# Nanobody changes at the interface with a putative two-component transcriptional regulator

Target, a putative bacterial two-component transcriptional regulator (possibly one domain of it): MGGVVFDTRHGRATVDGVPVDLTSQEVAVLSYLIHNTGRLISRTELSEHIYEYDGDRDSNTIAVFINRLRKKLGPDLIQTVRGRGYMIDAA

Starting nanobody, numbered sequentially rather than by an antibody scheme: QVQLVESGGGLVQAGGSLRLSCAASGSTSGIKFSGWYRQAPGKQRELVAAIIGNRLTYYADSVKGRFTLSRDNAKNTVYLQMNSLKPEDTAVYYCNVKSSGEYWGQGTQVTVSS

The predicted pose of the binder on its target:
Amino acid sequence: MGGVVFDTRHGRATVDGVPVDLTSQEVAVLSYLIHNTGRLISRTELSEHIYEYDGDRDSNTIAVFINRLRKKLGPDLIQTVRGRGYMIDAA
Amino acid sequence: QVQLVESGGGLVQAGGSLRLSCAASGSTSGIKFSGWYRQAPGKQRELVAAIIGNRLTYYADSVKGRFTLSRDNAKNTVYLQMNSLKPEDTAVYYCNVKSSGEYWGQGTQVTVSS
């Protein structure tokens, strides 16, 4: 998968020049991981970061948001460290 | 292990352009994140633009369409081309790279007058 361009305020990304829509929750997760590139972020920490949405957290688990981002942006962007959390790898 | 040298800041009128440069030297082979933050007086430092690996380019909404980030791998240099500058872009701009460690430039002042 080629280049991804992400704009946090409007929830827009492009993948190889093609626009891809992101939900506000997907934007929040992706933005947090980008701002913490190279750091392993737990599910708890991610959940606390997006807590302000006050939305239905039971139906929109962190793993669901990660899977949606992978389908939209490519499977290799976000890494899962089993039992630990998620990160965008800078190392 | 990584040294960063920033250049290209200065005073410019609104609507003008500047190009910031961040040259990396030392142990540069492991750099996976190269980006620019900015901080205006009394405000929190914000990420403006970044190249993450060779796959992802990020822009803050406030600068999209006006700023372009690019990399010259032969020179280990990242450029921020800033066009259509606004007084709101006035800040100290910091280069940041991440590898096995995190490194920051000294900061370069960008001042946009109206």

All structures and effects on binding described here were predicted by computer, not measured at the bench.

## CDR2 and the target's N-terminal strand

The first trial, p.Gly53Arg/p.Thr57Met/p.Tyr58Phe, was predicted to bind far better than the starting nanobody and became the best design so far. Binder Gly53 had made no stable contact, whereas arginine hydrogen-bonded to the backbone of target Asp76 and Asp89 and lay against Ile88. Met57 kept threonine's backbone hydrogen bonds to target Val4 and Phe6 and added packing on Val5. Phe58 stayed against target Phe6, Ile34 and His35 but left Thr8. The added contacts plausibly outweighed the loss of binder Arg55's salt bridge to target Asp76, though no single change could be credited.

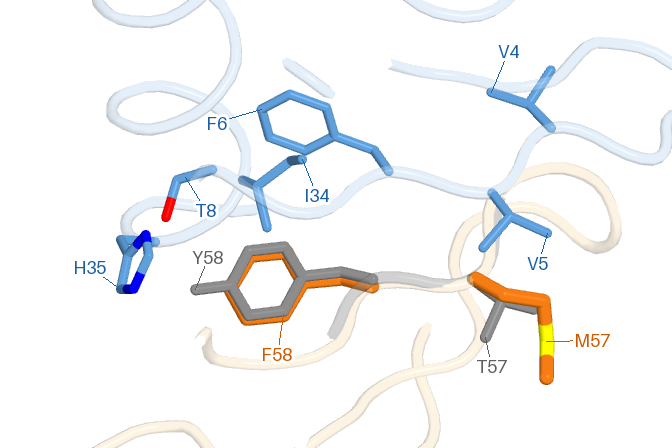
Changes p.Thr57Met/p.Tyr58Phe near target Val5, Phe6, Ile34 and His35, with old side chains gray, new ones orange and target residues blue. The close-ups each come from a single predicted structure, whose polar contacts are dashed; some don't hold up in repeat predictions, and the text doesn't count them.

Next, p.Arg53Asn/p.Arg55Tyr/p.Phe58Tyr was predicted to weaken binding and was dropped. The shorter Asn53 still bonded to the backbone of target Asp89 but lost Asp76 and Ile88. Tyr55 traded arginine's contacts with target Gly2 and Leu73 for ones with Asp76 and Leu77, and Tyr58 gained a hydrogen bond to target His35. Reduced reach at binder position 53 may have cost more than the tyrosines supplied.

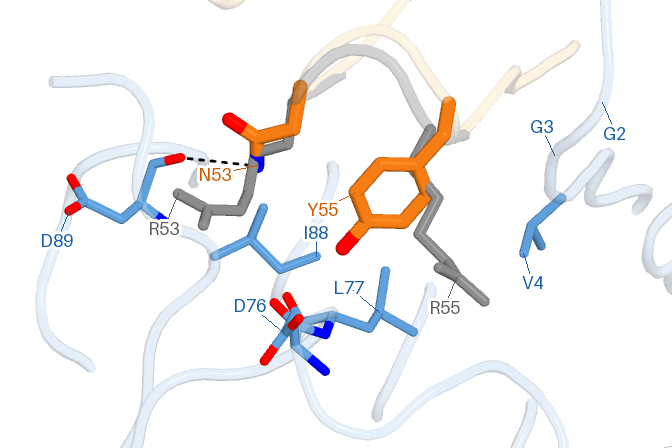
Changes p.Arg53Asn/p.Arg55Tyr beside target Val4, Asp76, Leu77, Ile88 and Asp89.

With p.Lys32Tyr/p.Arg53Leu/p.Phe58Asn, predicted binding was far worse, and the variant was discarded. No reliable complex emerged, so only the old contacts offered clues. In CDR1, Lys32 had held target Ala90 and Ala91. Leucine could not supply Arg53's side-chain hydrogen bonds, and asparagine was a small, polar substitute for the ring at binder position 58.

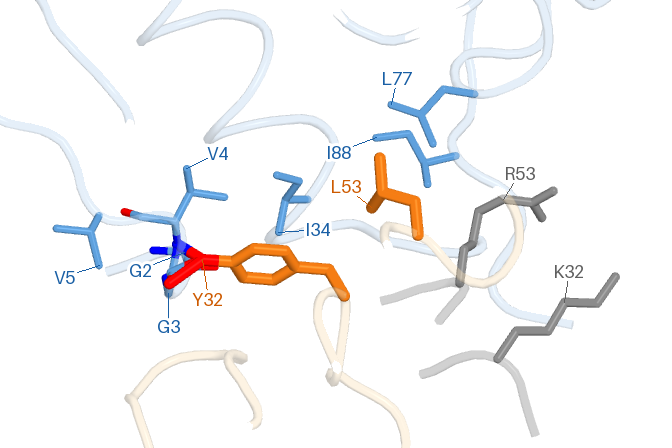
Changes p.Lys32Tyr/p.Arg53Leu, shown with target Val4, Ile34, Leu77 and Ile88.

The trial of p.Lys32Arg/p.Arg55Asn/p.Leu56Ile was predicted to bind much worse and went no further. Its placement on the target was uncertain. Binder Leu56 had sat among target Val4, Ile34 and Leu77, where isoleucine's branch near the backbone might fit poorly. Asn55 also had less length to span target Gly2, Val4 and Leu73.

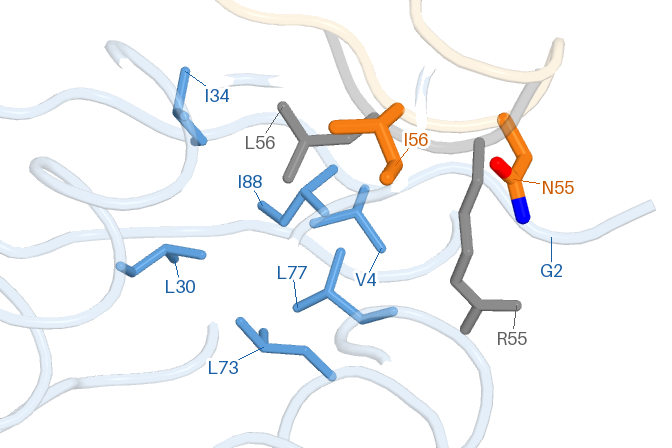
Changes p.Arg55Asn/p.Leu56Ile near target Gly2, Val4, Ile34, Leu73 and Leu77.

## Contacts around target Leu77, Ile34 and His35

On its own, p.Arg55Tyr left predicted binding about the same and was not adopted at this point. Tyrosine kept the packing on target Val4 and the hydrogen bond to Leu73's backbone, and it added Leu77. Contact with target Gly2 and the backbone pairing with Val4 disappeared, as did binder Leu56's contact with target Ile34. This looked like an even trade, suggesting that position 55 did not need a positive charge.

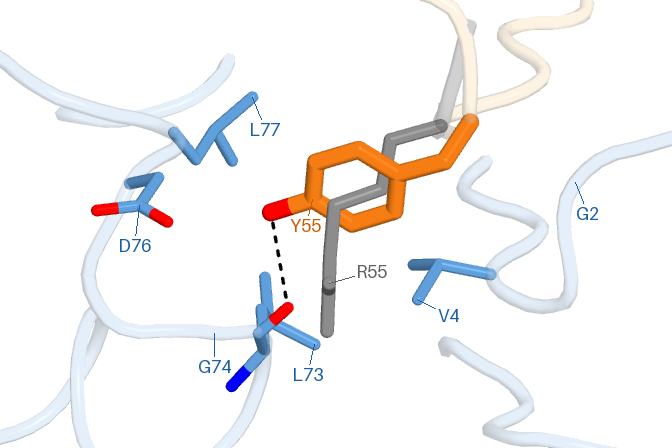
Change p.Arg55Tyr beside target Gly2, Val4, Leu73 and Leu77.

Predicted binding was also essentially unchanged by p.Lys32Arg/p.Arg55Tyr/p.Phe58Tyr, so the best design so far stood. Arg32 reproduced lysine's contacts with target Ala90 and Ala91. Tyr55 again reached target Leu77, and Tyr58 hydrogen-bonded to target His35, while binder Leu56 slipped off target Ile34. Since both tyrosines were tolerated here, Asn53 became the likeliest cause of the second trial's decline.

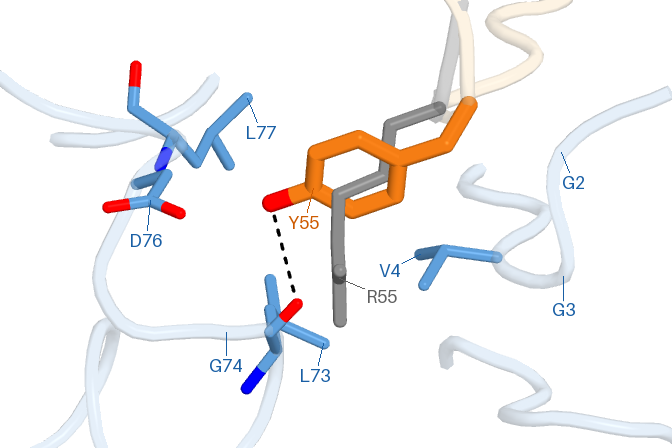
Change p.Arg55Tyr with target Gly2, Gly3, Val4, Leu73 and Leu77.

The combination p.Ser34Thr/p.Met57Thr/p.Phe58Tyr was predicted to bind worse and was set aside. Binder position 34 made no lasting contact with either side chain, and Tyr58 packed as phenylalanine had. Thr57 preserved the backbone pairing but gave up target Val5. Binder Arg53 also left target Ile88, although Arg55 regained its salt bridge to target Asp76. Lost nonpolar packing was a reasonable explanation.

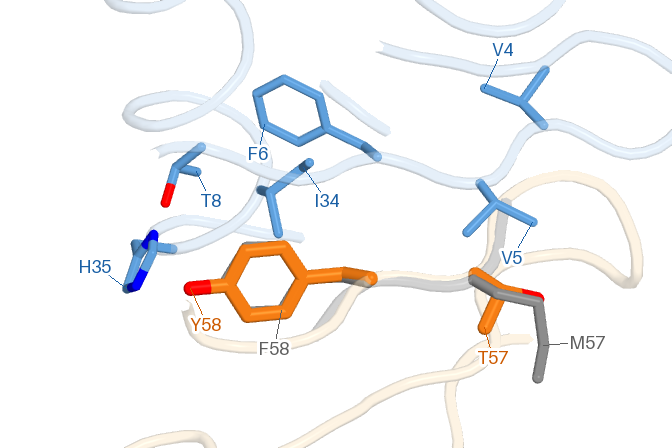
Changes p.Met57Thr/p.Phe58Tyr against target Val5, Phe6, Ile34 and His35.

For p.Phe33Asn/p.Asn54Asp/p.Leu56Val, the prediction was a large weakening of binding, and none of the changes was kept. Asn33 exchanged phenylalanine's packing on target Thr37 for a hydrogen bond to Ala90's backbone, while binder Lys32 lost its hold on target Ala90 and Ala91. Asp54 only grazed target Gly2, where asparagine had rested on Met1. The smaller Val56 retained target Val4 and Leu77 but missed Ile34. A new contact between binder Lys98 and target Thr37 apparently could not offset these losses.

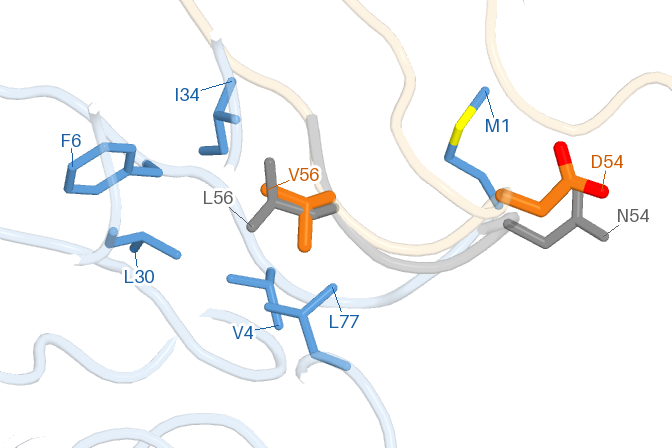
Changes p.Asn54Asp/p.Leu56Val near target Met1, Val4, Ile34 and Leu77.

The single change p.Phe58Leu was predicted to bind far worse and was rejected. The binder could no longer be positioned with confidence. Leucine is hydrophobic too, so the result suggested that target Phe6, Ile34 and His35 needed the broad, flat surface of a ring, which both phenylalanine and tyrosine had provided.

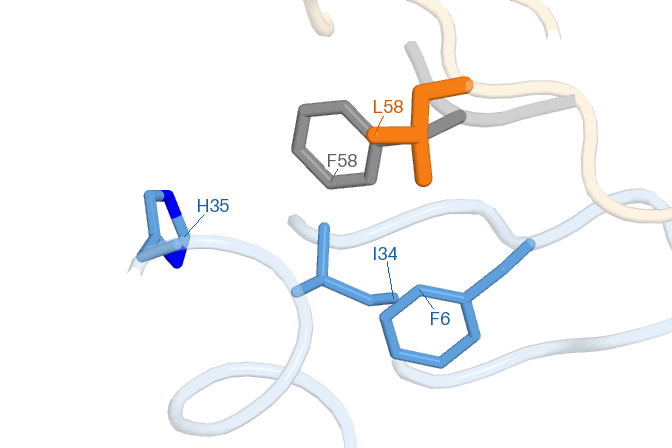
Change p.Phe58Leu beside target Phe6, Ile34 and His35.

Another single change, p.Ile52Val, was predicted to strengthen binding and gave the new best design so far. Isoleucine had packed against target Ile34, whereas valine, smaller by one carbon, met Ile88. The trimmed side chain may have let CDR2 settle more comfortably, but the contact swap alone did not explain the gain.

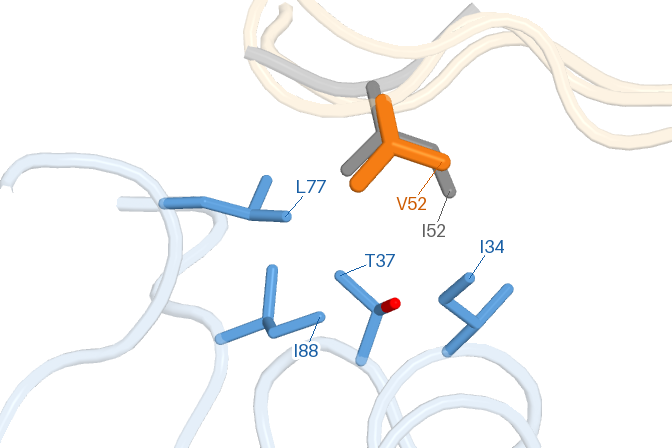
Change p.Ile52Val among target Ile34, Thr37, Leu77 and Ile88.

## The CDR2 core and neighbouring loops

On that Val52 background, p.Val52Ala/p.Leu56Pro/p.Phe58Val was predicted to weaken binding severely and was abandoned. There was no trustworthy binding mode to inspect. Alanine offered less surface to target Ile88, and valine removed the ring at binder position 58. Proline replaced a leucine that had touched target Val4, Phe6, Ile34 and Leu77, and it could also have distorted the binder's strand.

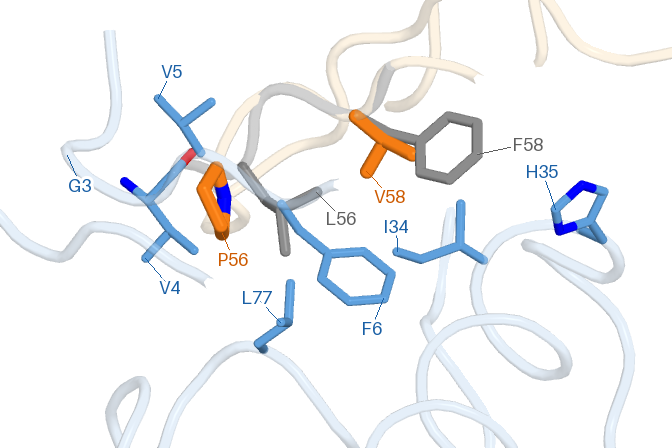
Changes p.Leu56Pro/p.Phe58Val laid onto the earlier design's pose, near target Val4, Phe6, Ile34 and Leu77.

The variant p.Asn54Lys/p.Leu56Gln/p.Ser100Arg was predicted to bind far worse, yielded no dependable complex and was not retained. Binder Asn54 had only brushed target Met1 and Gly2, and Ser100 in CDR3 had scarcely reached target Ala91. Suspicion therefore fell mainly on Gln56, which put a polar amide into a hydrophobic site, although the added positive charges could have contributed.

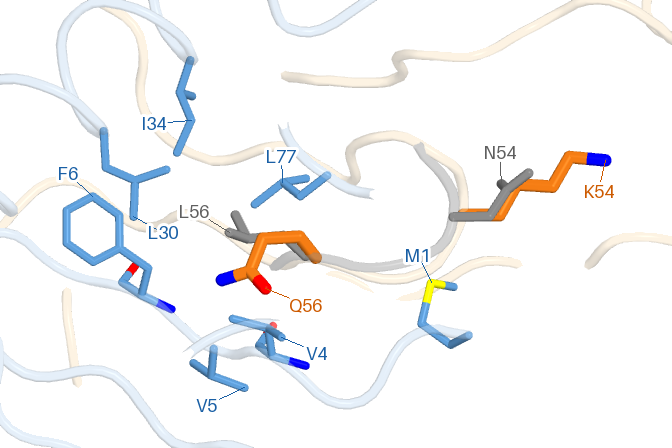
Changes p.Asn54Lys/p.Leu56Gln overlaid on the earlier design's pose, with target Met1, Val4, Phe6, Ile34 and Leu77.

Introducing p.Phe33Leu/p.Arg53Pro/p.Asn54Asp made predicted binding much worse, and Val52 remained the last change kept. The model could not settle on an arrangement. Proline had no means of replacing Arg53's hydrogen bonds to target Asp76 and Asp89, and Leu33 removed the ring that had rested on target Thr37. Asp54 also added negative charge near an acidic part of the target.

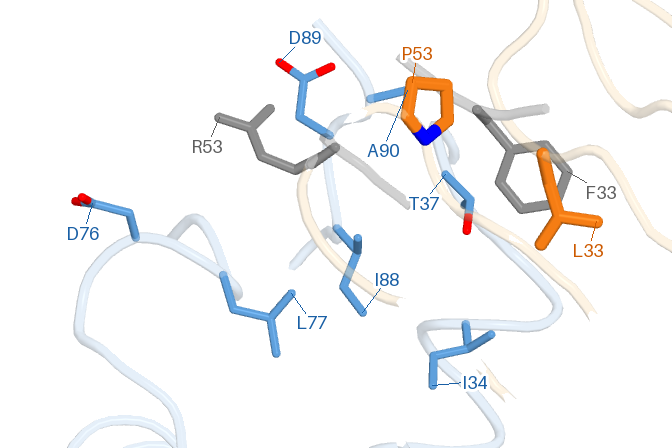
Changes p.Phe33Leu/p.Arg53Pro near target Thr37, Asp76, Ile88 and Asp89.

A large drop in predicted binding followed p.Arg53His/p.Leu56Met/p.Lys98Ile, which was also discarded. With the docking uncertain, the causes stayed speculative. Histidine lacked Arg53's length and dependable charge, and methionine changed the shape presented to the hydrophobic site around binder position 56. Ile98 could not make lysine's side-chain hydrogen bond to the backbone of target Thr37.

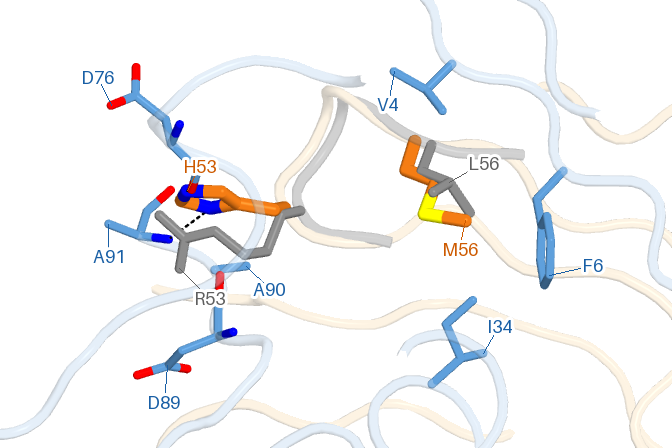
Changes p.Arg53His/p.Leu56Met with target Val4, Phe6, Ile34, Asp76 and Asp89.

Next, p.Gly30Arg/p.Phe58Leu/p.Tyr59Ala was predicted to bind far worse and was left behind. No credible complex was found. Binder Gly30 had made only glancing contact with target Ala90, while Tyr59 had covered target Val5 and paired with Phe6's backbone. Leu58 alone had already caused a large decline, so little could be inferred about the other changes.

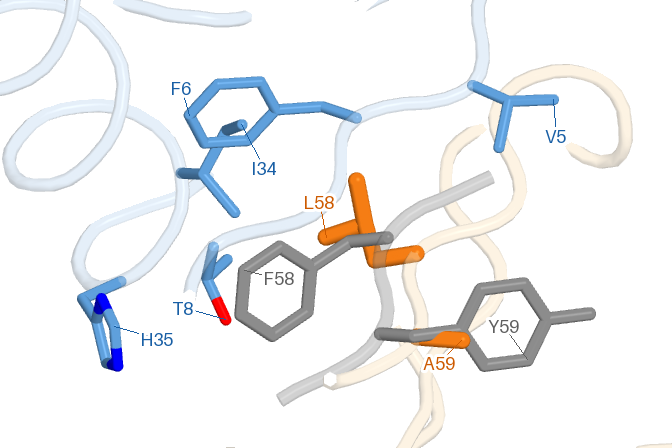
Changes p.Phe58Leu/p.Tyr59Ala beside target Val5, Phe6, Ile34 and His35.

The trial p.Leu56Phe/p.Met57Pro/p.Phe58Val was predicted to weaken binding greatly and was not carried forward. Its bound position was unresolved. Proline lacks a backbone NH, so it could not fully reproduce Met57's pairing with target Val4 and Phe6. Phe56 might have crowded leucine's site, and Val58 again removed the ring facing target Ile34 and His35.

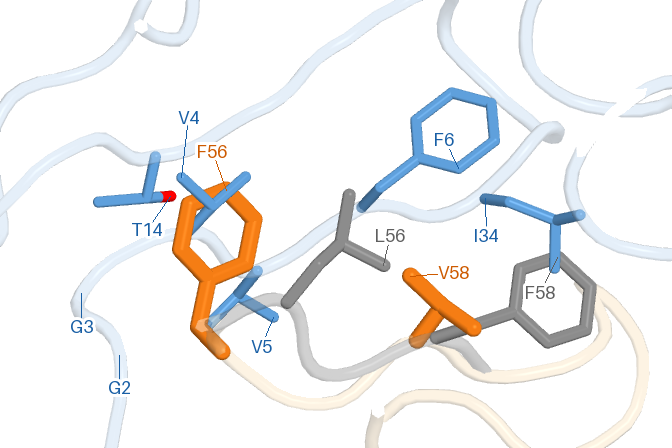
Changes p.Leu56Phe/p.Phe58Val placed on the earlier design's pose, near target Val4, Val5, Phe6 and Ile34.

## Contacts around target Thr37, Ala90 and Val5

The combination p.Arg55Tyr/p.Lys98Leu/p.Glu102Gly was predicted to bind better and became the best design so far. Tyr55 packed against target Val4, Leu73 and Leu77, keeping the hydrogen bond to Leu73 but not the backbone pairing with Val4. Leu98 replaced lysine's hydrogen bond to target Thr37 with packing, and binder position 102 had no stable contact before or after. Binder Lys32 and Phe33 rearranged around target Ala90, and Val52 picked up target Ile34 as Leu56 released it. Since Tyr55 alone had been neutral on an earlier background, the CDR3 changes may have mattered, but neither was isolated.

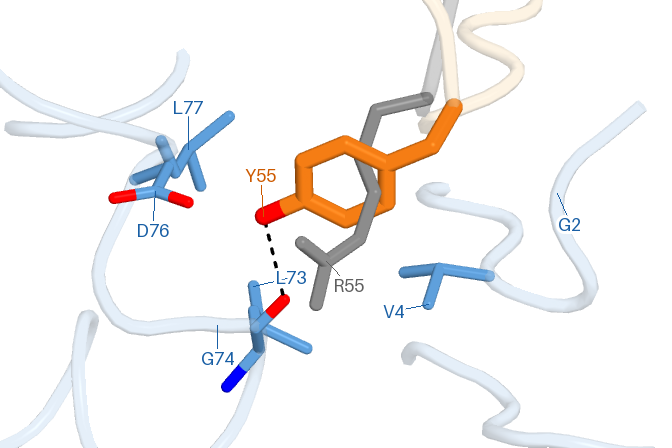
Change p.Arg55Tyr among target Val4, Leu73, Asp76 and Leu77.

Relative to that design, p.Gly30Leu/p.Phe33Ile/p.Tyr59His was predicted to bind much worse and was dropped. The complex was too uncertain to interpret. Binder Phe33 had lain against target Thr37 and Ala90, which isoleucine might cover less well. His59 offered target Val5 a smaller, more polar ring, and Leu30 added bulk where glycine had skimmed target Ala90 and Ala91.

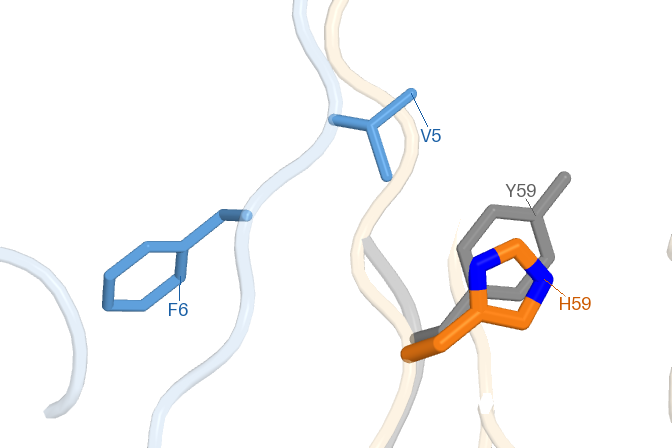
Change p.Tyr59His beside target Val5 and Phe6.

With p.Gly30Phe/p.Tyr59Trp/p.Leu98Ile, predicted binding weakened sharply, and the variant was not kept. Again, no convincing pose was obtained. Tryptophan may have been too large for Tyr59's place against target Val5, and Ile98 altered the shape facing target Thr37. Phe30 could also have strained CDR1, since glycine permits backbone angles that other residues disfavor.

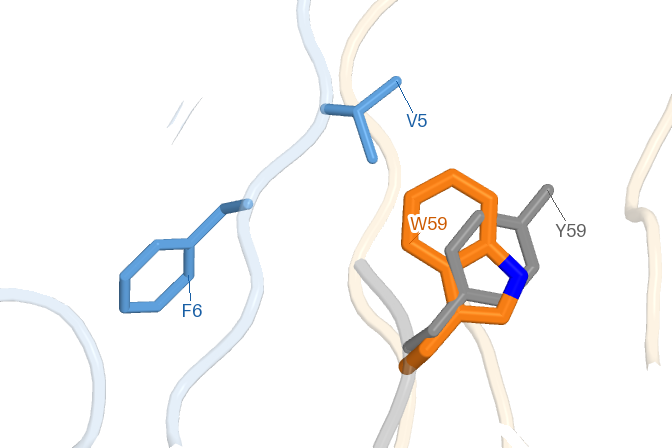
Change p.Tyr59Trp superposed on the earlier design's pose, with target Val5 and Phe6.

## The interface as a whole

The overall best design carried p.Ile52Val/p.Gly53Arg/p.Arg55Tyr/p.Thr57Met/p.Tyr58Phe/p.Lys98Leu/p.Glu102Gly. It was predicted to bind far better than the starting nanobody, with a confidently modelled interface.

Its sequence: QVQLVESGGGLVQAGGSLRLSCAASGSTSGIKFSGWYRQAPGKQRELVAAIVRNYLMFYADSVKGRFTLSRDNAKNTVYLQMNSLKPEDTAVYYCNVLSSGGYWGQGTQVTVSS

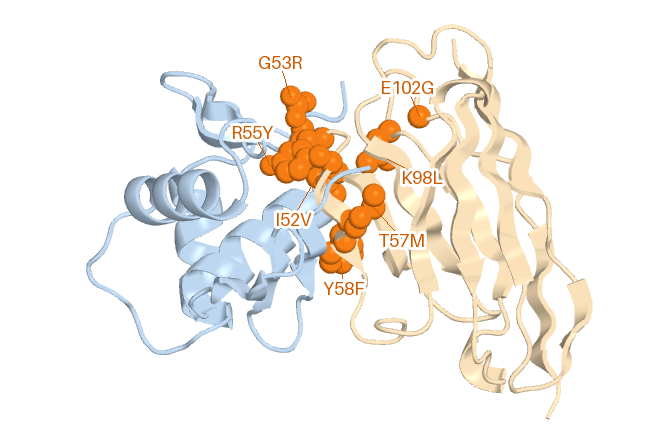
The whole final complex, with the target pale blue, the binder pale orange and side chains that differ from the start as orange spheres.

The predictions favored a CDR2 strand, through binder Met57 and Tyr59, that paired with the backbone of target Val4 and Phe6 while its side chains covered Val5. The clearest preference was for an aromatic ring at binder position 58, either phenylalanine or tyrosine, against target Phe6, Ile34 and His35. Compact valine was preferred to isoleucine at 52, and leucine suited 56, against target Val4, Phe6 and Leu77. A long hydrogen-bond donor, arginine, suited 53, reaching the backbone of target Asp76, Asp89 and Ala91. Position 55 accepted arginine or tyrosine.

Around that core, the favored design placed binder Lys32 and Phe33 at the target's C-terminus and Leu98 on target Thr37. In the framework, Leu47 met target His35, while Asp61 and Lys64 formed salt bridges with target Arg9 and Asp7, respectively, though these positions were never varied.

The predictions argued most directly against losing the ring at binder position 58. They also disfavored proline in CDR2, shorter residues at 53, and replacing Gly30, Phe33, Leu56 or Tyr59, but those warnings were less certain because each such change came bundled with others.